# Editing a nanobody against a peptidylprolyl isomerase

The nanobody covered a hydrophobic pocket on its target, a peptidylprolyl isomerase. Aromatic side chains lined the pocket, with a proline-rich loop and a patch of charged residues nearby. All structures and binding effects described here were computed, and none was measured.

Target sequence: MIRGHFPVHQRPPVSLPWPHPCVVKTYYSTMGVTIEKITSGDGVNFPKKGDKVTIHYVGTLKADGKKFDSSRDRNEPFETKIGVGKVIRGWDEGVPQLSLGEKARLIITSDYGYGGGGYPPVIPAHADLIFEVELLKIN

Starting nanobody: QLQLVESGGGLVQAGGSMRLSCAASGSISGSIMGWHRQAPGKQRELVAAIAGEDIYYDDSVKGRFTISRDNTKNTVYLQMNSLKVEDTAVYYCARANPVVRTGPGYWGQGTQVTVSS

Co-folded model of the target and the binder:
């Protein structure tokens, strides 16, 4: 399979208005998202690539626990297609491992989040992230 | 769906001041809001952002620009003082979502700011 090299030809989307990561790894990445179950889901219905998921989440910085975002504070569940690059990599790889109704903590290394660029003003460079997520609906 | 409409742009002499407004069609409480600008021939760049009490300014505008918000009016402001010709650009309001990889989910149509010498 593939590609042991890196670096060169990664291009984030043009016109991305916030800083984004441009990190190159020389080894296979073995850790990017770790899942800690909080409440079991149904154990049978898991999102597939391209499914629409509906999620409540609270995002915090791993280093100090500071909240940077919360769909619960907005009372606005977040909807997205999963597994297709619309969200950070830690979600694209972590959320499909949850079954319908599951509440879990996704512990995401910075390279599966926002890397060296961060997300001003709330996420500094090289920040590991924790998302407490609840999978409310698939499709 | 959320709509953002900028206003307040126009022509101003260097050294002058101008205040931009961004009216949202729905609640912006709990959201990360920002102002970007795009000068002719350049890429759009983040100028300022506000998330609760956390505020970011680009180095080129620190001390001259102030971002603020009024959640009861669903409005974000950019107060621009000591304007320079280099501040000439189309200014865009945006609502960001850190989970979304492809940048802000919502953009306004922009308002032109022209600073003459």
């Amino acid at each position: 399979m593939i590609r042991g090299h890196f670096p060169v030809h990664q291009r984030p989307p043009v016109s991305l208005p916030w800083p984004h990561p441009c990190v190159v790894k020389t080894y296979y990445s073995t850790m990017g998202v770790t899942i800690e179950k909080i409440t079991s889901g149904d154990g049978v219905n898991f999102p597939k690539k391209g499914d629409k998921v509906t999620i409540h989440y609270v995002g915090t910085l791993k280093a100090d626990g500071k909240k940077f975002d919360s769909s619960r504070d907005r009372n606005e569940p977040f909807e997205t297609k999963i597994g297709v690059g619309k969200v950070i990599r830690g979600w694209d790889e972590g959320v499909p491992q949850l079954s319908l109704g599951e509440k879990a903590r996704l512990i995401i290394t910075s390279d599966y989040g926002y890397g060296g660029g961060g997300y001003p003003p709330v996420i500094p460079a090289h920040a590991d992230l924790i998302f407490e997520v609840e999978l409310l609906k698939i499709n | 769906q959320l709509q953002l409409v900028e206003s307040g742009g126009g022509l101003v002499q260097a050294g002058g001041s101008m205040r931009l407004s961004c009216a949202a069609s729905g609640s912006i409480s709990g959201s990360i809001m920002g102002w970007h600008r795009q000068a002719p021939g350049k890429q759009r760049e983040l100028v300022a952002a506000i998330a609760g009490e956390d505020i970011y300014y680009d180095d080129s505008v620190k001390g001259r620009f102030t971002i603020s918000r009024d959640n009861t009016k669903n409005t974000v402001y950019l107060q621009m003082n000591s304007l320079k010709v280099e501040d000439t650009a189309v200014y865009y309001c945006a609502r960001a979502n850190p989970v979304v990889r492809t940048g802000p989910g919502y953009w306004g149509q922009g308002t032109q700011v022209t600073v003459s010498s």

Residues are numbered sequentially along each chain, not by an antibody scheme. The binder's CDR3 loop placed V99 among target Y57, F78, V87, W91 and F131, while CDR1 and CDR2 rested against target P120, P121 and V122. Each mutant was compared with the parent sequence, meaning the best design up to that point.

## 1. A96E and V100Q

The predicted effect of A96E with V100Q on binding was favorable, and this mutant became the parent sequence. Binder E96 still lay against target Y119 and added a hydrogen bond to it. Binder Q100 preserved the valine's contact with target F78 and its backbone hydrogen bond to target Y114. The new bond may explain the gain, but neither edit was tried alone.

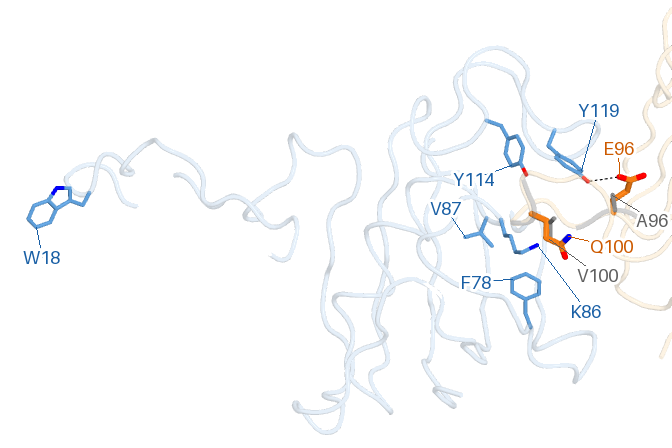
A96E and V100Q are shown near target F78, Y114 and Y119, with old side chains gray, new ones orange and target residues blue. Only one of the repeated predictions is pictured each time, with dashes for its possible hydrogen bonds; a bond that most other predictions lack is treated as absent in the text.

## 2. N97G and R101E

Computed against the parent sequence, N97G with R101E was strongly negative for binding. Binder G97 retained a backbone hydrogen bond to target Y119. Binder R101 had rested on target V87 and I88 and bonded to the backbone of target K86, whereas E101 made no lasting contact. Losing this anchor while adding a flexible glycine may have loosened CDR3.

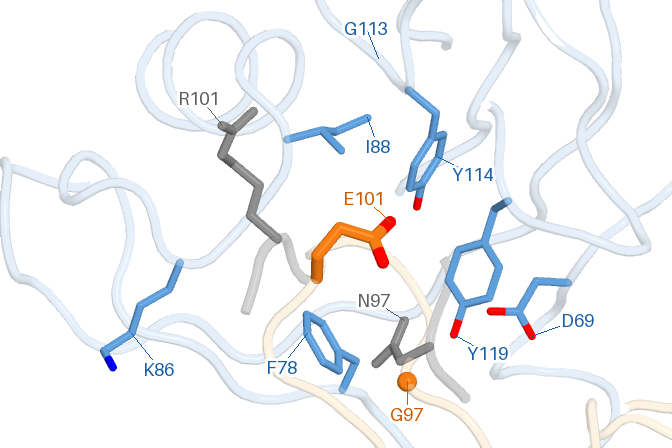
N97G and R101E are shown with target K86, I88 and Y119.

## 3. V99T

V99T probably left the binder holding the target much less tightly, according to the prediction. Threonine kept the backbone bond to target I88 and gained one to target Y114, but lost contact with target F78 and V87. It resembles valine in shape, so the likely cost was placing a hydroxyl in a nonpolar pocket.

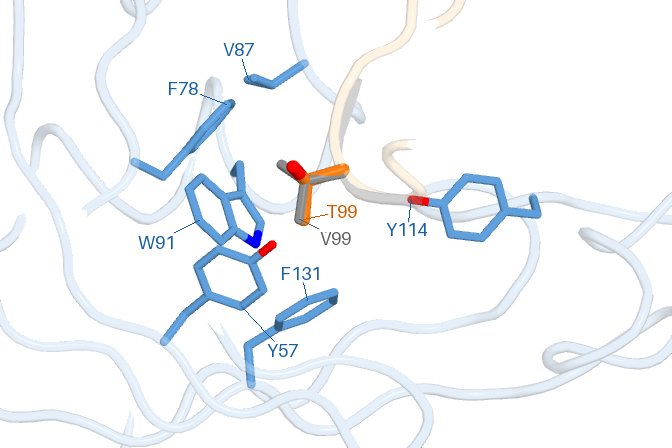
V99T is shown among target Y57, F78, V87, W91 and F131.

## 4. P98W

The modelled effect of P98W was severely detrimental. Tryptophan reached further, to target V122 and I123, and its backbone hydrogen bond moved from target Y114 to D69. Meanwhile binder I32, D54 and Y56 each lost a contact with the proline-rich loop. Despite some new contacts elsewhere, the bulky ring appeared to disturb the seating of CDR1 and CDR2.

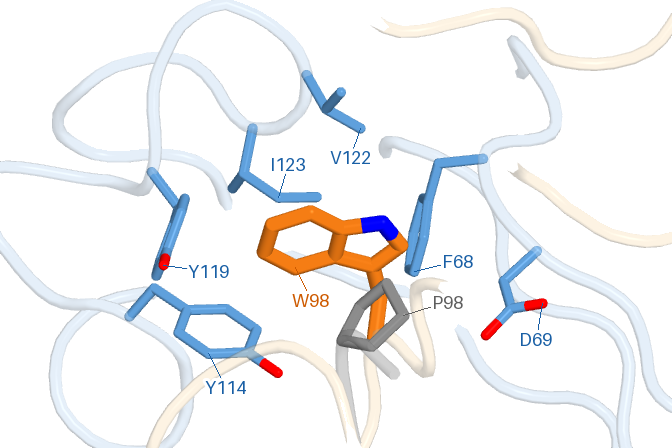
P98W is shown with target F68, D69, Y114, V122 and I123.

## 5. D54L and Y56F

Relative to the parent sequence, D54L with Y56F gave a negative computed outcome. In CDR2, L54 gained contact with target V122 but gave up a salt bridge to target K66. Binder F56 lay on target P120 and P121 as the tyrosine had. The lost charge pair was the likelier cause, though the edits were not separated.

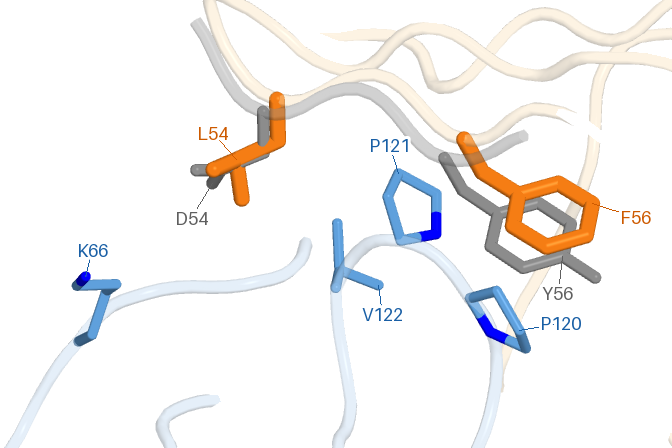
D54L and Y56F are shown with target K66, P120, P121 and V122.

## 6. A51S

A51S was predicted to leave binding about as tight as before, and it was not kept. This CDR2 alanine only grazed target P121 and V122. Serine did the same and also brushed target F68, suggesting that a small side chain here had little to gain or lose.

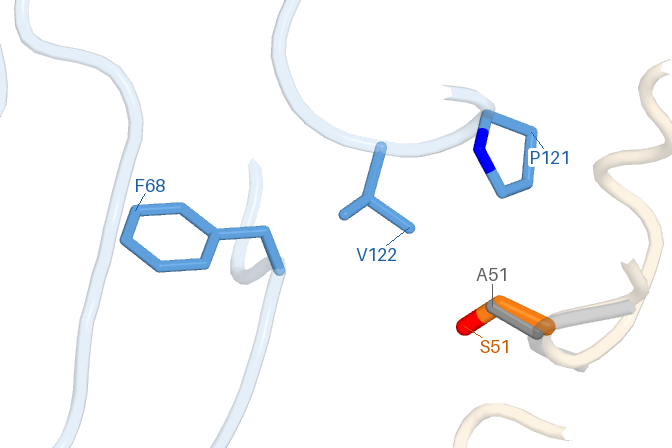
A51S is shown beside target F68, P121 and V122.

## 7. I32L and R95N

The predicted effect of I32L with R95N was highly detrimental. In CDR1, L32 extended its contacts from target V122 to Y119 and P121. Binder N95 lost the arginine's salt bridge to target E76 and found no stable partner. The lost bridge, the altered shape at position 32, or both could have been responsible.

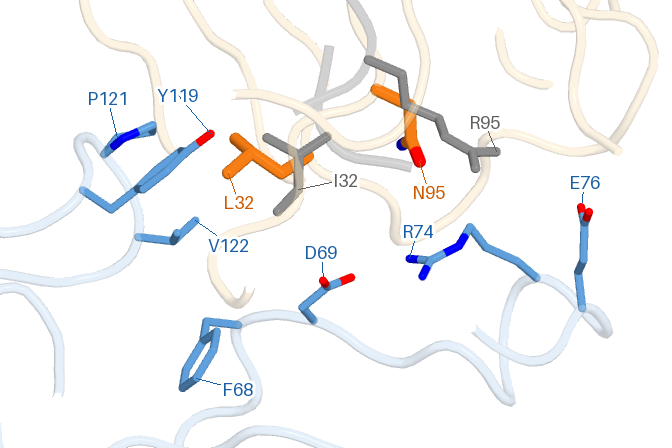
I32L and R95N are shown with target E76, Y119, P121 and V122.

## 8. N97I and P98L

Computed against the parent sequence, N97I with P98L came out negative for binding. Binder I97 met target F78, and binder L98 reached target V122 and I123. However, binder I32, E96 and V99 lost their packing against target V122, Y119 and Y57, respectively. As with tryptophan, a larger residue at position 98 may have displaced its neighbors.

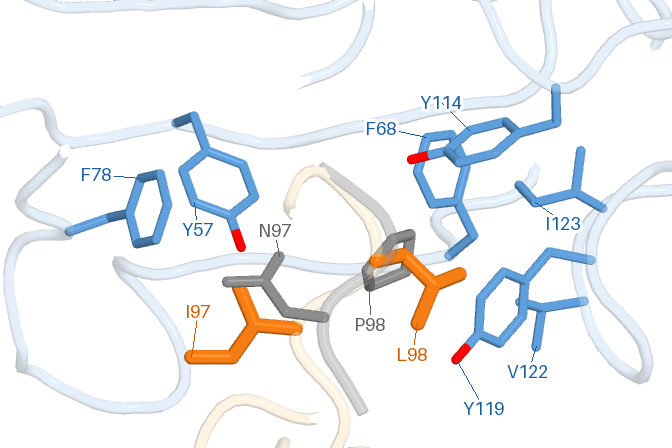
N97I and P98L are shown with target F78, Y119, V122 and I123.

## 9. N97L

N97L probably left the modelled binder attached just as tightly, so the parent sequence stayed unchanged. Leucine exchanged a backbone hydrogen bond to target Y119 for nonpolar contact with target F78, while binder V99 lost touch with target Y57. The gain and losses seemed to cancel.

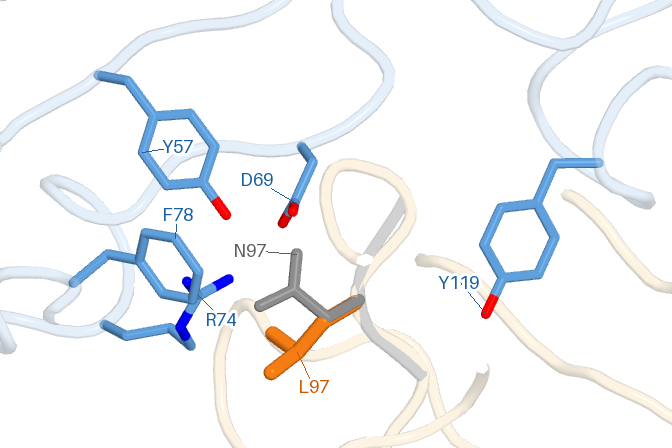
N97L is shown with target Y57, F78 and Y119.

## 10. R95N and E96L

The computed effect of R95N with E96L was detrimental. Binder N95 again lacked the salt bridge to target E76. Binder L96 still leaned on target Y119 but no longer hydrogen-bonded to it. Each edit removed a polar interaction, so either could have contributed.

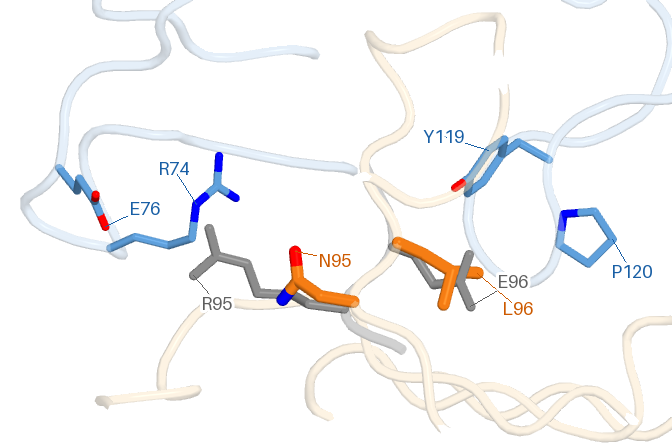
R95N and E96L are shown with target R74, E76 and Y119.

## 11. N97G

Compared with the parent sequence, N97G was negative for predicted binding. The backbone bond to target Y119 survived, so the contacts did not explain the result. Since leucine was tolerated here, glycine's flexibility was a plausible cause. The larger loss in mutant 2 suggested that R101E had done further harm.

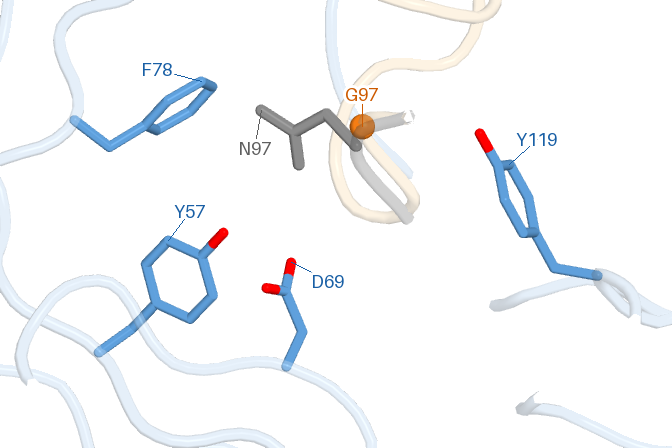
N97G is shown with target Y57, D69, F78 and Y119.

## 12. R95W

R95W was predicted to leave the binder gripping the target less tightly. Tryptophan lay against target R74, removing a close approach of positive charges, but sacrificed the salt bridge to target E76. That attraction apparently outweighed the repulsion, consistent with both mutants containing R95N.

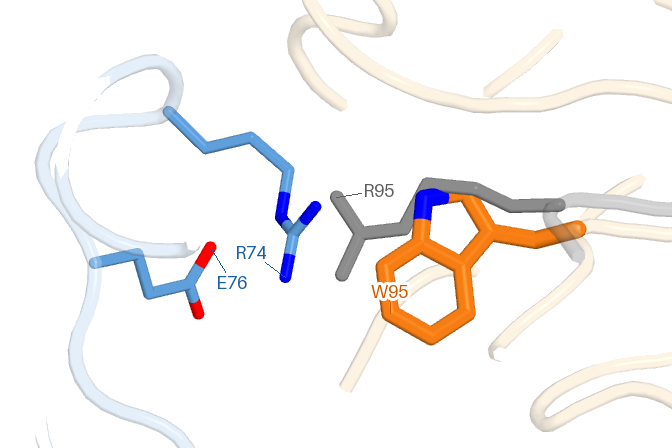
R95W is shown with target R74 and E76.

## 13. A51I

The modelled effect of A51I on binding was unfavorable. Isoleucine pressed against target P121 and V122, but binder D54, Y56 and E96 lost packing against target P121, P120 and Y119, respectively. Given the neutral result for serine, this position seemed to have room only for a small residue.

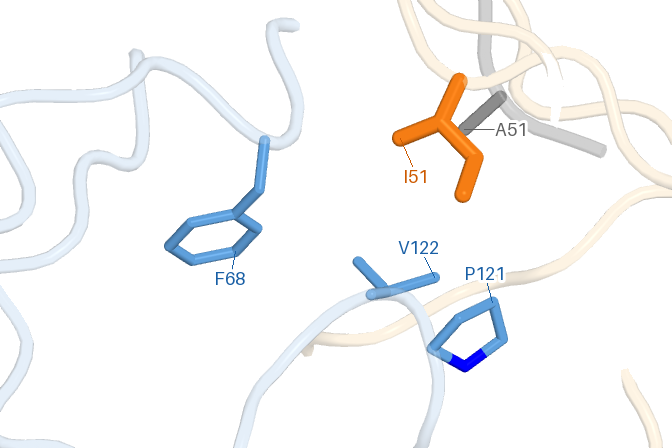
A51I is shown beside target F68, P121 and V122.

## 14. G105D

Computed against the parent sequence, G105D was positive for binding and was carried forward. Neither residue at this CDR3 position touched the target consistently, and binder R101 lost contact with target I88, so the contacts did not explain the gain. Replacing glycine may have steadied the loop.

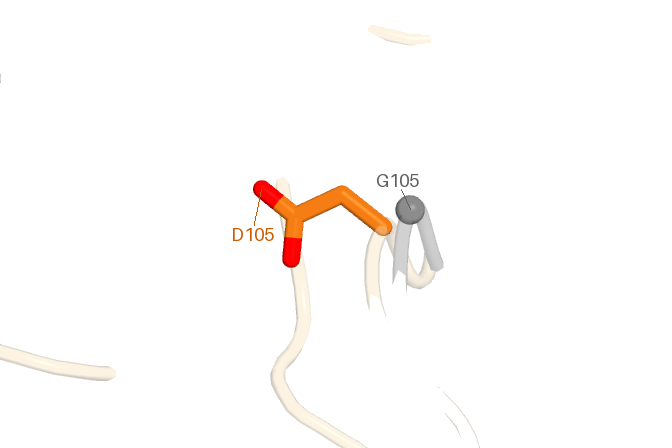
G105D is shown with no target residue close enough to be drawn.

## 15. G30Y and N97L

G30Y with N97L probably left the modelled binder holding on more tightly, and both edits entered the parent sequence. In CDR1, G30 had only skimmed target R74, whereas Y30 settled against target D73. Binder L97 again met target F78. Elsewhere, binder P98 and Q100 lost contact with target D69 and F78, respectively, and binder D105 came near the like-charged target E76. N97L alone had been neutral, which pointed to G30Y, although that comparison preceded G105D.

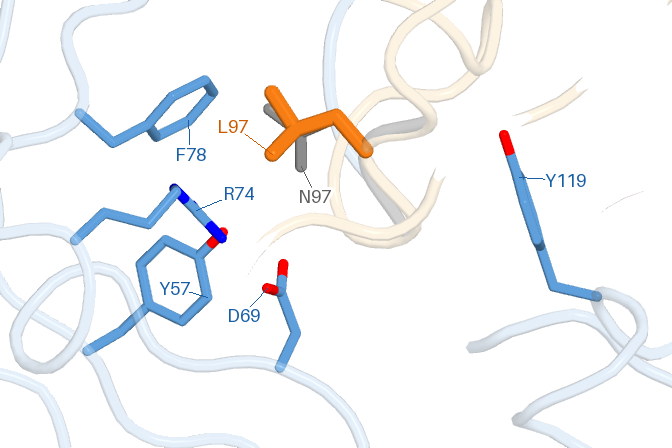
N97L is shown with target Y57, R74, F78 and Y119.

## 16. V99L

The predicted effect of V99L was detrimental. Leucine kept the valine's contacts and added target V87, I88 and a backbone bond to target Y114, while binder R101 lost contact with target G85. The longer side chain may have fitted only by straining the loop. Together with V99T, this suggested that the pocket selected for both size and nonpolar character.

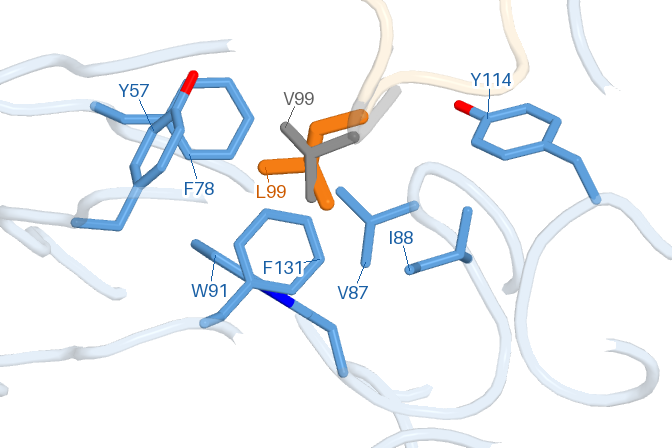
V99L is shown among target Y57, F78, V87, I88, W91 and F131.

## 17. G103M

Set against the parent sequence, G103M was negative for computed binding. This CDR3 glycine had lightly brushed target Y119, while methionine made no persistent contact. Binder P98 and Q100 regained target D69 and F78, but binder R101 lost target G85. These shifts gave no clear explanation, though the loop may have needed glycine's backbone freedom.

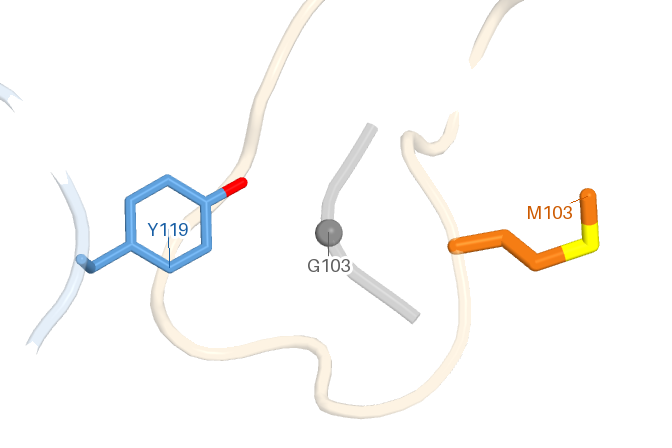
G103M is shown near target Y119.

## The final design and what the target favors

The best design was mutant 15, carrying G30Y, A96E, N97L, V100Q and G105D. It was predicted to bind far better than the starting nanobody, and its interface was modelled with confidence.

Final nanobody: QLQLVESGGGLVQAGGSMRLSCAASGSISYSIMGWHRQAPGKQRELVAAIAGEDIYYDDSVKGRFTISRDNTKNTVYLQMNSLKVEDTAVYYCARELPVQRTGPDYWGQGTQVTVSS

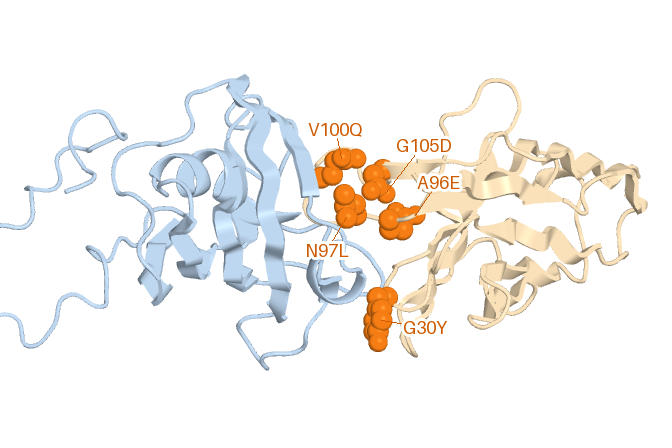
The whole final complex is shown with the target pale blue, the binder pale orange and side chains that differ from the start as orange spheres.

The predictions favored a compact, nonpolar CDR3 tip, with binder V99 in the aromatic pocket and P98 against target F68 and Y119. Around it, they favored keeping binder R95 paired with target E76, binder D54 paired with target K66, and binder R101 along target K86 and V87, although only R95 was edited alone. The proline-rich loop suited a small residue at binder position 51, alongside I32 and an aromatic ring at 56. Binder position 97 accepted asparagine or leucine. Predicted gains came with E96 and Q100 together, Y30 and L97 together, and D105 alone.

The changes to avoid were a polar or larger residue at binder position 99, added bulk at 51 or 98, glycine at 97, methionine at 103, and loss of the salt bridges. Extra contacts from a bigger side chain often came at its neighbors' expense, so each edit had to be judged across the whole interface.